# Tuning a nanobody against an Imm8 immunity protein

The target is an Imm8 family immunity protein from Saccharibacillus, possibly a single domain of it: MLKPELQSFTVAQESCGEEADDFLIQIELDIGAESMQGSETFVIDVISPTRLEKTLELNETEFGRGMLITRNYDVSRVRSSIQKRLQTCSGETWAEIASNLSKYFRWEYD

The starting nanobody: EVQLVESGGGVVQPGGSLRLSCVASRILSVLDNRAWYRQTPGNQRDWLATIYSGGNTKYADSVKGRFTVSRDNAKNTVYLQMNSLRPEDTALYYCRDENFDYWGQGTLVTVSS

Modelled complex:
Amino acid sequence: MLKPELQSFTVAQESCGEEADDFLIQIELDIGAESMQGSETFVIDVISPTRLEKTLELNETEFGRGMLITRNYDVSRVRSSIQKRLQTCSGETWAEIASNLSKYFRWEYD
Amino acid sequence: EVQLVESGGGVVQPGGSLRLSCVASRILSVLDNRAWYRQTPGNQRDWLATIYSGGNTKYADSVKGRFTVSRDNAKNTVYLQMNSLRPEDTALYYCRDENFDYWGQGTLVTVSS
Repeated sequence: MLKPELQSFTVAQESCGEEADDFLIQIELDIGAESMQGSETFVIDVISPTRLEKTLELNETEFGRGMLITRNYDVSRVRSSIQKRLQTCSGETWAEIASNLSKYFRWEYD
Repeated sequence: EVQLVESGGGVVQPGGSLRLSCVASRILSVLDNRAWYRQTPGNQRDWLATIYSGGNTKYADSVKGRFTVSRDNAKNTVYLQMNSLRPEDTALYYCRDENFDYWGQGTLVTVSS
């Protein structure tokens, strides 16, 4: 089984409200595997419950794929949660790993 | 780097129509809410319309019934269809990403006989 490896973690975009618990962050992840040269880029939105509630007042409903919902703006905790999720996304080929990653993250070229 | 690019502006006679496009250079957010604004010299930008990621739309009273916003998610594009144009619609038209507050460079619409 090949394991996904996080090669880069970047806070690409950030929107913070007046309250500390009102935020939306976009994280770019470069993810590869042990046998792979290079990486592919994935994206996830990290959103607080307060920000999500404000968004739903406008949108009414939203599908949750590509979101990490967290109470606090804590980049270290977010990184740790992503690393733990990656551990569940192993596969025999990169295609299988990428398929598993796509359950939680969005591929830049989708 | 994320960019919003407006296009489709031009010169048109009163009563005419134009279709503006707003292309995003990459996926901005799952919550892709985009809005159209316009600005005349010396004034603040006026909100015109918003389209939400789920497809719901809202319009300013000044353009209701004449302007329609739509989206093509496959092309990462939002459109503004402007009908029954009036000289008062002459302005620089901007696209905005409402999550991260990105603005395009604008596209000029001139309604003149």

The site spans several target strands, a helix and nearby loops. The binder's CDR1 meets target Q26, E28, D45 and R106, CDR2 lies by target L58, N59 and E62, and CDR3 covers target Q13 to S15 and L24.

All structures and effects here come from computational prediction, and real binding may differ. Numbering is sequential along each chain, with no antibody scheme. Mutations are always in the binder, and each variant is compared with the template, the best design so far.

## 1. I27K + L31K + N33L

How does CDR1 take two lysines and a leucine?

Prediction: The modelled interface deteriorates, and no reliable pose emerges. Binder L31 originally rests against target E62 and M67, while I27 and N33 make only glancing contact. A charge beside the greasy methionine may be costly, but the mutations cannot be separated.

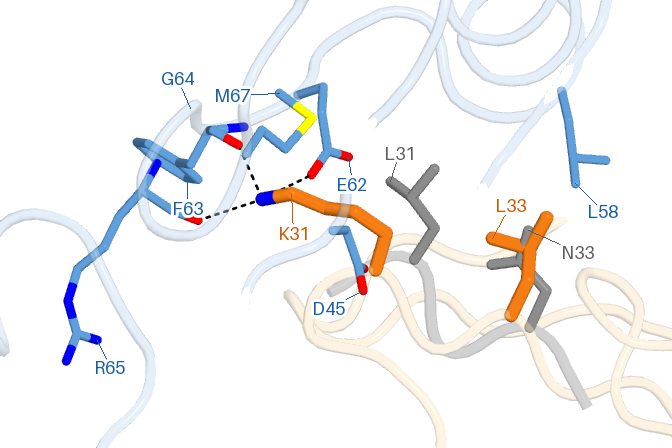
L31K and N33L near target E62 and M67, with old side chains gray, new ones orange and target residues blue. Only one of the repeated predictions is pictured each time, with dashes for its possible hydrogen bonds; some don't hold up in repeat predictions, and the text doesn't count them.

## 2. N33L + F100N + Y102R

What if both CDR3 aromatics turn polar, alongside a CDR1 leucine?

Prediction: The modelled interface deteriorates sharply, with no dependable pose. In the template, F100 covers target Q13, E14, S15 and L24, and Y102 hydrogen-bonds to target Q13. Losing both rings plausibly removes too much packing surface.

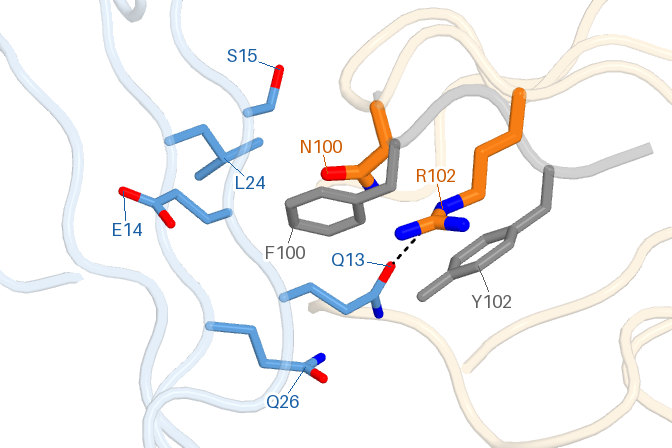
F100N and Y102R by target Q13, S15 and L24.

## 3. R26Y + F100L + Y102N

What follows from a CDR1 tyrosine and two smaller CDR3 residues?

Prediction: The modelled interface holds about level. The salt bridge from R26 to target E28 disappears, and L100 reaches only target Q13 and L24. New contacts may compensate, including hydrogen bonds from binder I27 to target Q26 and binder N33 to target T55.

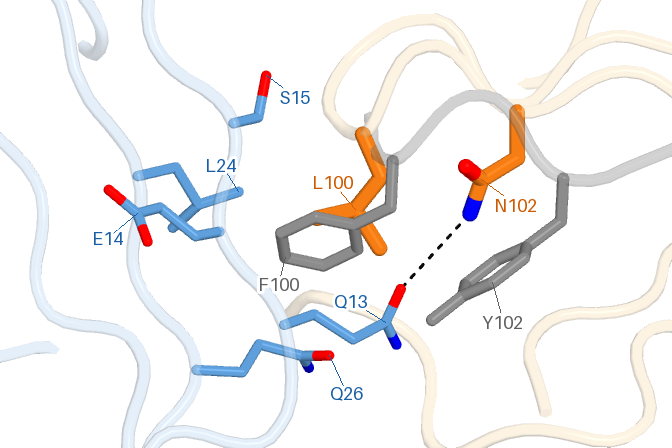
F100L and Y102N by target Q13 and L24.

## 4. V30F

What does an aromatic ring do in the middle of CDR1?

Prediction: The modelled interface improves. Valine contacts target G66, M67 and R106, with a backbone hydrogen bond to D45. Phenylalanine trades M67 and D45 for target R65 and F105, and its flat ring probably suits this arginine-flanked patch. Binder S29 also gains hydrogen bonds to target Q26 and R106. This variant becomes the template.

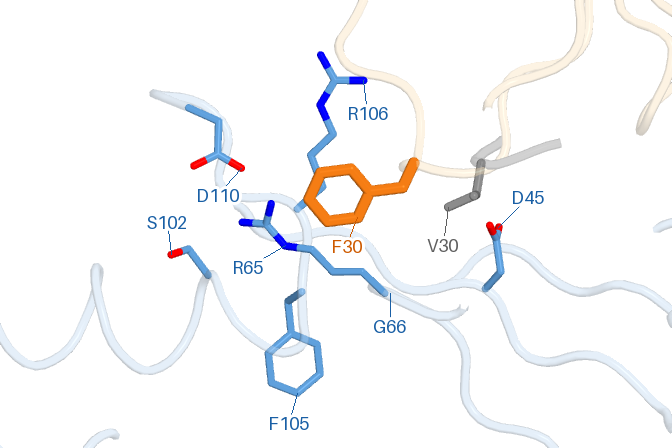
V30F among target R65, G66, F105 and R106.

## 5. R26D + Y52N + F100Y

How does one more polar residue in each CDR fare?

Prediction: Little changes overall in the modelled interface. D26 loses the bridge to target E28, and N52 exchanges packing against target L58 for a hydrogen bond to the T61 backbone. Y100 keeps a ring and adds hydrogen bonds to target Q26 and D45, perhaps offsetting the losses.

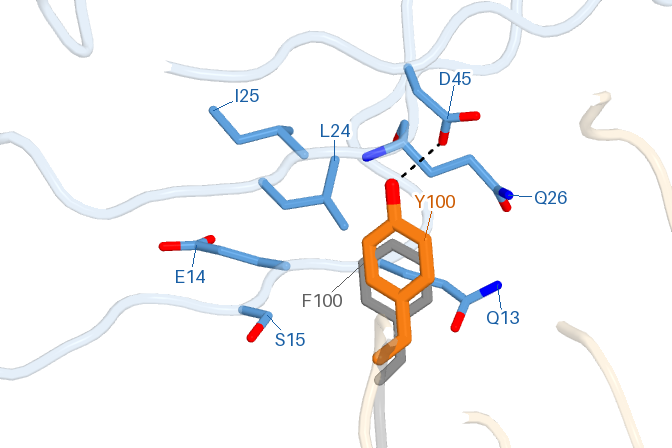
F100Y by target L24, Q26 and D45.

## 6. F100L

What happens with leucine alone at this CDR3 position?

Prediction: The modelled interface deteriorates. L100 retains target Q13 and L24 but gives up E14, S15 and Q26. Hydrophobicity alone seems insufficient to replace a broad ring. Variant 3 may have masked this cost through its other mutations or different template.

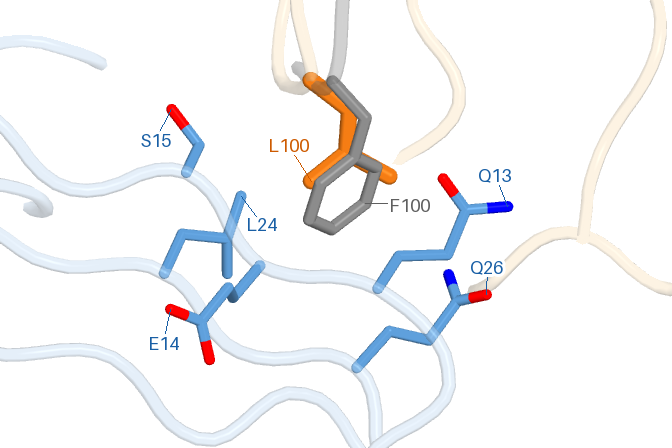
F100L by target Q13, L24 and Q26.

## 7. I27Y + F100K

What about adding a ring to CDR1 and a charge to CDR3?

Prediction: A large deterioration leaves the modelled interface without a trustworthy pose. Template I27 leans on target R106 and E108, where tyrosine might be too bulky. Lysine is probably a poor substitute for the ring over target L24. Either could be responsible.

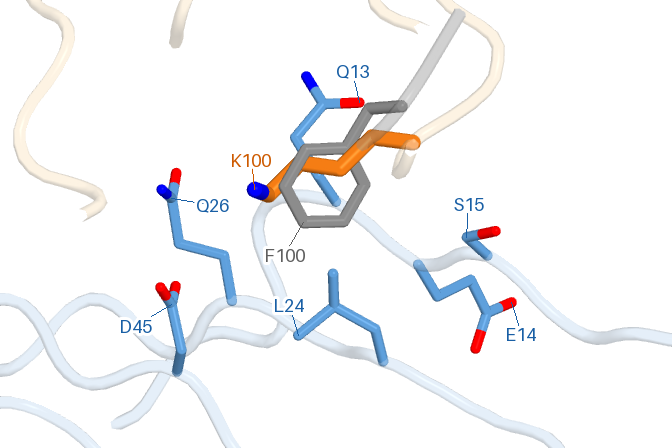
F100K by target Q13, L24 and D45.

## 8. L28R + F30E

How do opposite charges behave in CDR1?

Prediction: The modelled interface deteriorates. E30 forms salt bridges with target R65 and R106, but the ring's packing is gone. R28 loses that position's backbone hydrogen bond to target R106, and binder S29 loses its bonds to target Q26 and R106.

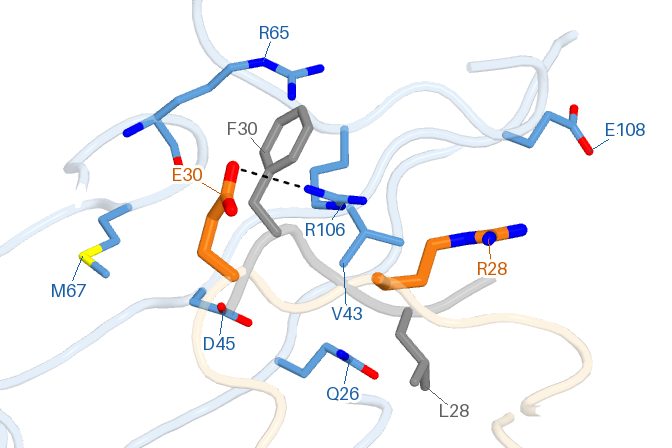
L28R and F30E near target R65 and R106.

## 9. F30V + S53V + Y102R

What comes of valines in CDR1 and CDR2, with arginine in CDR3?

Prediction: Together they make the modelled interface deteriorate. V30 returns to target D45 and M67 and leaves R65 and F105, reversing the earlier favorable swap. V53 has no hydroxyl to bond with target E62, while R102 preserves a hydrogen bond to target Q13.

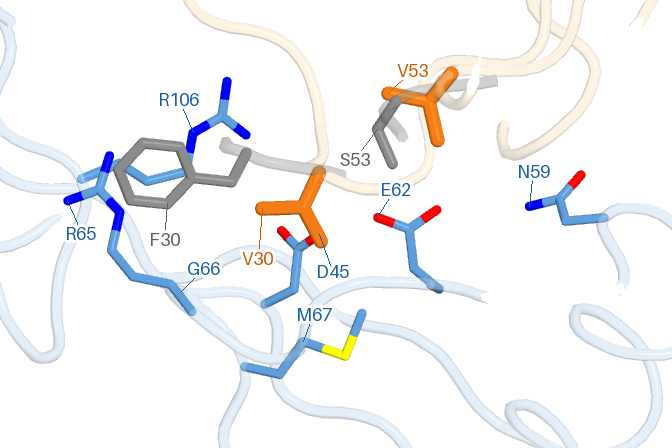
F30V and S53V near target E62, R65 and M67.

## 10. F30E

What does the CDR1 glutamate do by itself?

Prediction: The modelled interface deteriorates steeply. Salt bridges to target R65 and R106 form again, but ring packing vanishes, along with backbone hydrogen bonds from binder L28 and S29 to target R106. Charge pairing apparently cannot replace that fit. The contacts do not clearly explain why variant 8 suffers less.

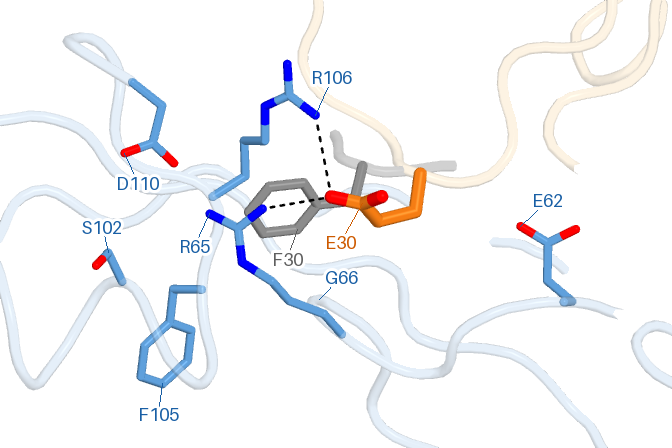
F30E by target R65 and R106.

## 11. R26Y + F100H + Y102N

How does histidine in CDR3 fare with two changes from variant 3?

Prediction: The modelled interface deteriorates. H100 hydrogen-bonds to target D45, but its smaller ring lies against only Q13 and L24. Y26 forfeits the bridge to target E28, and N102 keeps the bond to target Q13 without tyrosine's packing.

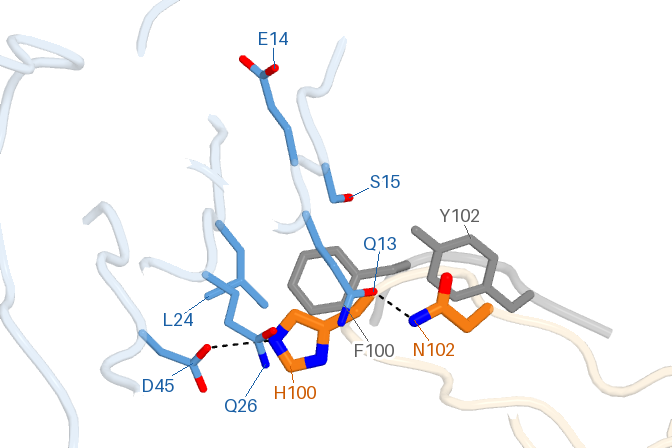
F100H and Y102N by target Q13, L24 and D45.

## 12. Y52I + F100W

What if CDR2 loses a ring and CDR3 gets a bigger one?

Prediction: On balance, the modelled interface deteriorates. W100 keeps all of phenylalanine's partners and adds target I25. However, I52 no longer reaches target L58, and binder K58 loses its hydrogen bond to that residue's backbone. The cost may lie in CDR2, though tryptophan is untested alone.

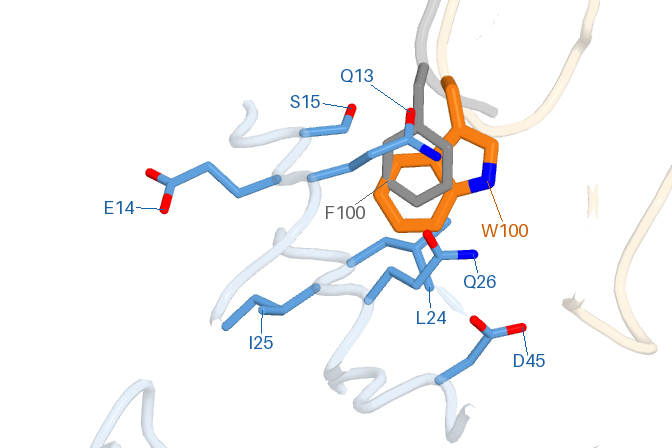
F100W by target L24, I25 and Q26.

## 13. R26Y + I27L + F30H

How does CDR1 respond to tyrosine, leucine and histidine together?

Prediction: Here the modelled interface deteriorates. H30 hydrogen-bonds to the backbone of target R65 but stops packing against F105 and R106. L27 shifts from target R106 and E108 to V43, and Y26 lacks the salt bridge. Reduced packing around target R106 may matter.

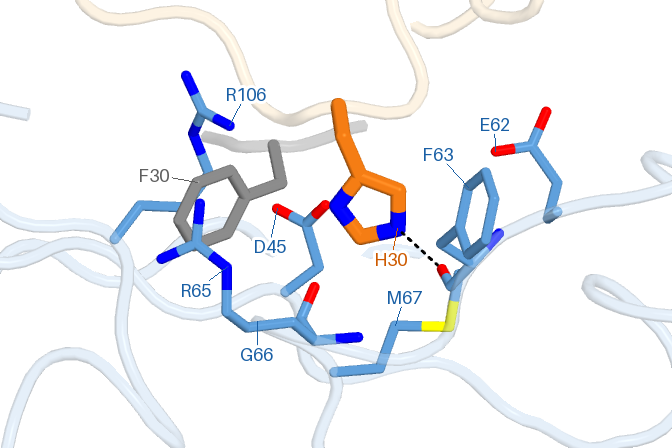
F30H by target R65, G66 and R106.

## 14. S29N + N33Y + Y52A

What if CDR1 grows at two positions while CDR2 shrinks at one?

Prediction: The modelled interface deteriorates. Y33 gains contact with target T55, L58 and E62, but A52 loses L58 and only grazes N59. N29 keeps the hydrogen bond to target D45 while dropping those to Q26 and R106, suggesting that compact serine fits better.

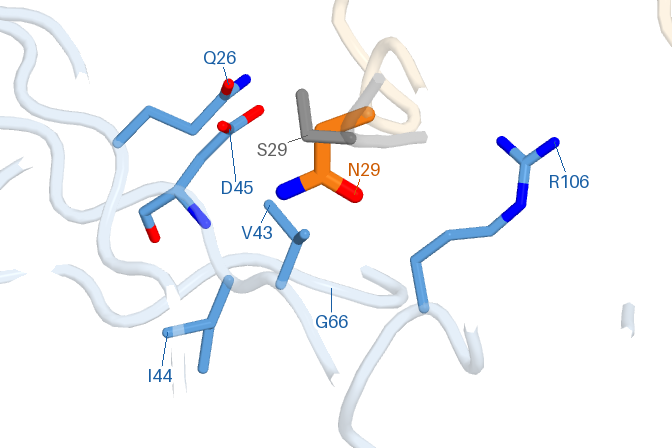
S29N by target Q26, D45 and R106.

## 15. Y52E + F100L

What does a CDR2 glutamate add to the CDR3 leucine?

Prediction: The modelled interface deteriorates, as it does with F100L alone. L100 misses target E14 and S15, and E52 keeps target N59 but loses the hydrophobic L58. Glutamate's own share of the effect is unclear.

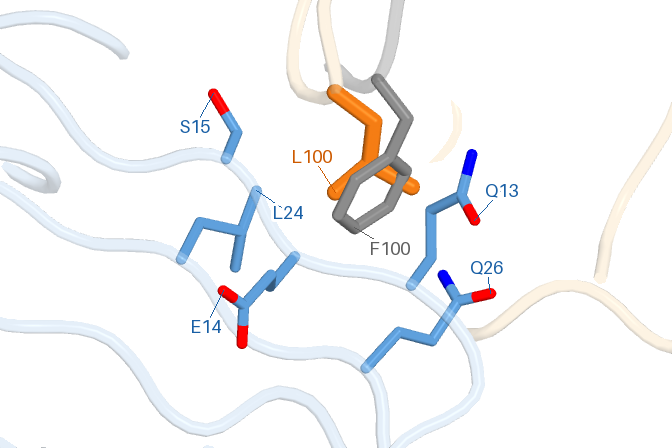
F100L near target E14, S15 and L24.

## 16. N56Q + Y102R

How do a longer CDR2 amide and a CDR3 arginine combine?

Prediction: The modelled interface improves, and this becomes the template. The contacts offer little explanation: Q56 loses hydrogen bonds to target N59 and T61, R102 keeps only the bond to target Q13, and binder F30 leaves target F105. New packing of binder V2 against target Q13 and binder S29 against target Q26 may help.

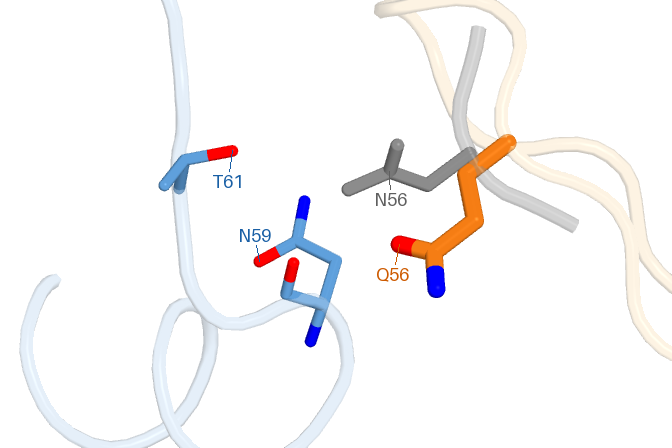
N56Q by target N59 and T61.

## 17. R26S + D97G

What happens when small residues replace charges in CDR1 and CDR3?

Prediction: The modelled interface deteriorates. S26 cannot form the salt bridge to target E28. D97 only brushes target Q13, so glycine removes little contact, though it could loosen the loop.

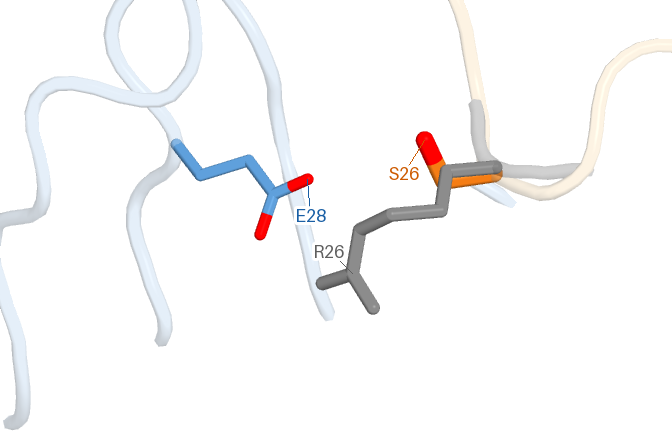
R26S by target E28.

## 18. L28G + N33F + G54N

What comes of glycine and phenylalanine in CDR1, with asparagine in CDR2?

Prediction: The modelled interface improves, and all three are kept. F33 settles against target T55, L58 and N59, where asparagine had no lasting contact. N54 hydrogen-bonds to target N59 and T61 and touches F63. G28 retains the backbone bond to target R106, which needs no side chain. Credit cannot be divided among them.

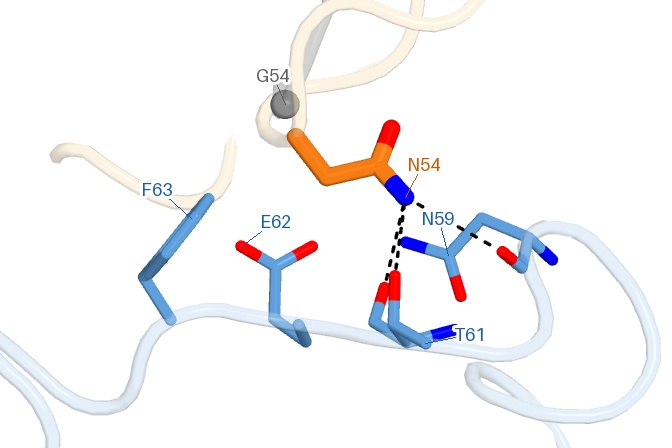
G54N by target N59, T61 and F63.

## What the predictions favor

The best design is variant 18, carrying L28G + V30F + N33F + G54N + N56Q + Y102R. Its modelled interface is confidently predicted and far better than the starting one.

Its sequence: EVQLVESGGGVVQPGGSLRLSCVASRIGSFLDFRAWYRQTPGNQRDWLATIYSNGQTKYADSVKGRFTVSRDNAKNTVYLQMNSLRPEDTALYYCRDENFDRWGQGTLVTVSS

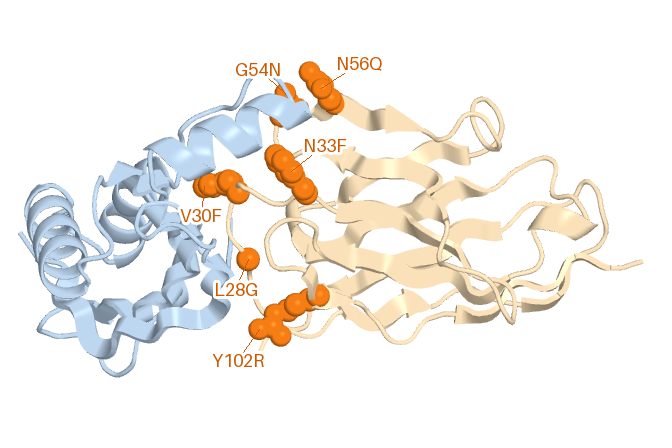
The final complex, with the target pale blue, the binder pale orange and side chains that differ from the start as orange spheres.

The clearest predicted preferences are two binder phenylalanines: F30 against target R65, G66 and R106, and F100 across target Q13 to S15, L24 and Q26. Tyrosine at 100 appears tolerated in one combination.

Evidence elsewhere comes from combined mutations. The predictions favor binder rings at 33 and 52 against the target helix at L58 and N59, serines at 29 and 53 bonding to target D45 and E62, and asparagine at 54 beside target T61. Binder I27 and L31 supply hydrophobic packing, and R102 bonds to target Q13. The bridge from binder R26 to target E28 persists, although two variants lose it and stay level.

The predictions argue against glutamate or valine at binder position 30, leucine at 100 and, less certainly, small or charged replacements there. On this target, they favor keeping broad ring packing over trading it for a salt bridge or hydrogen bond.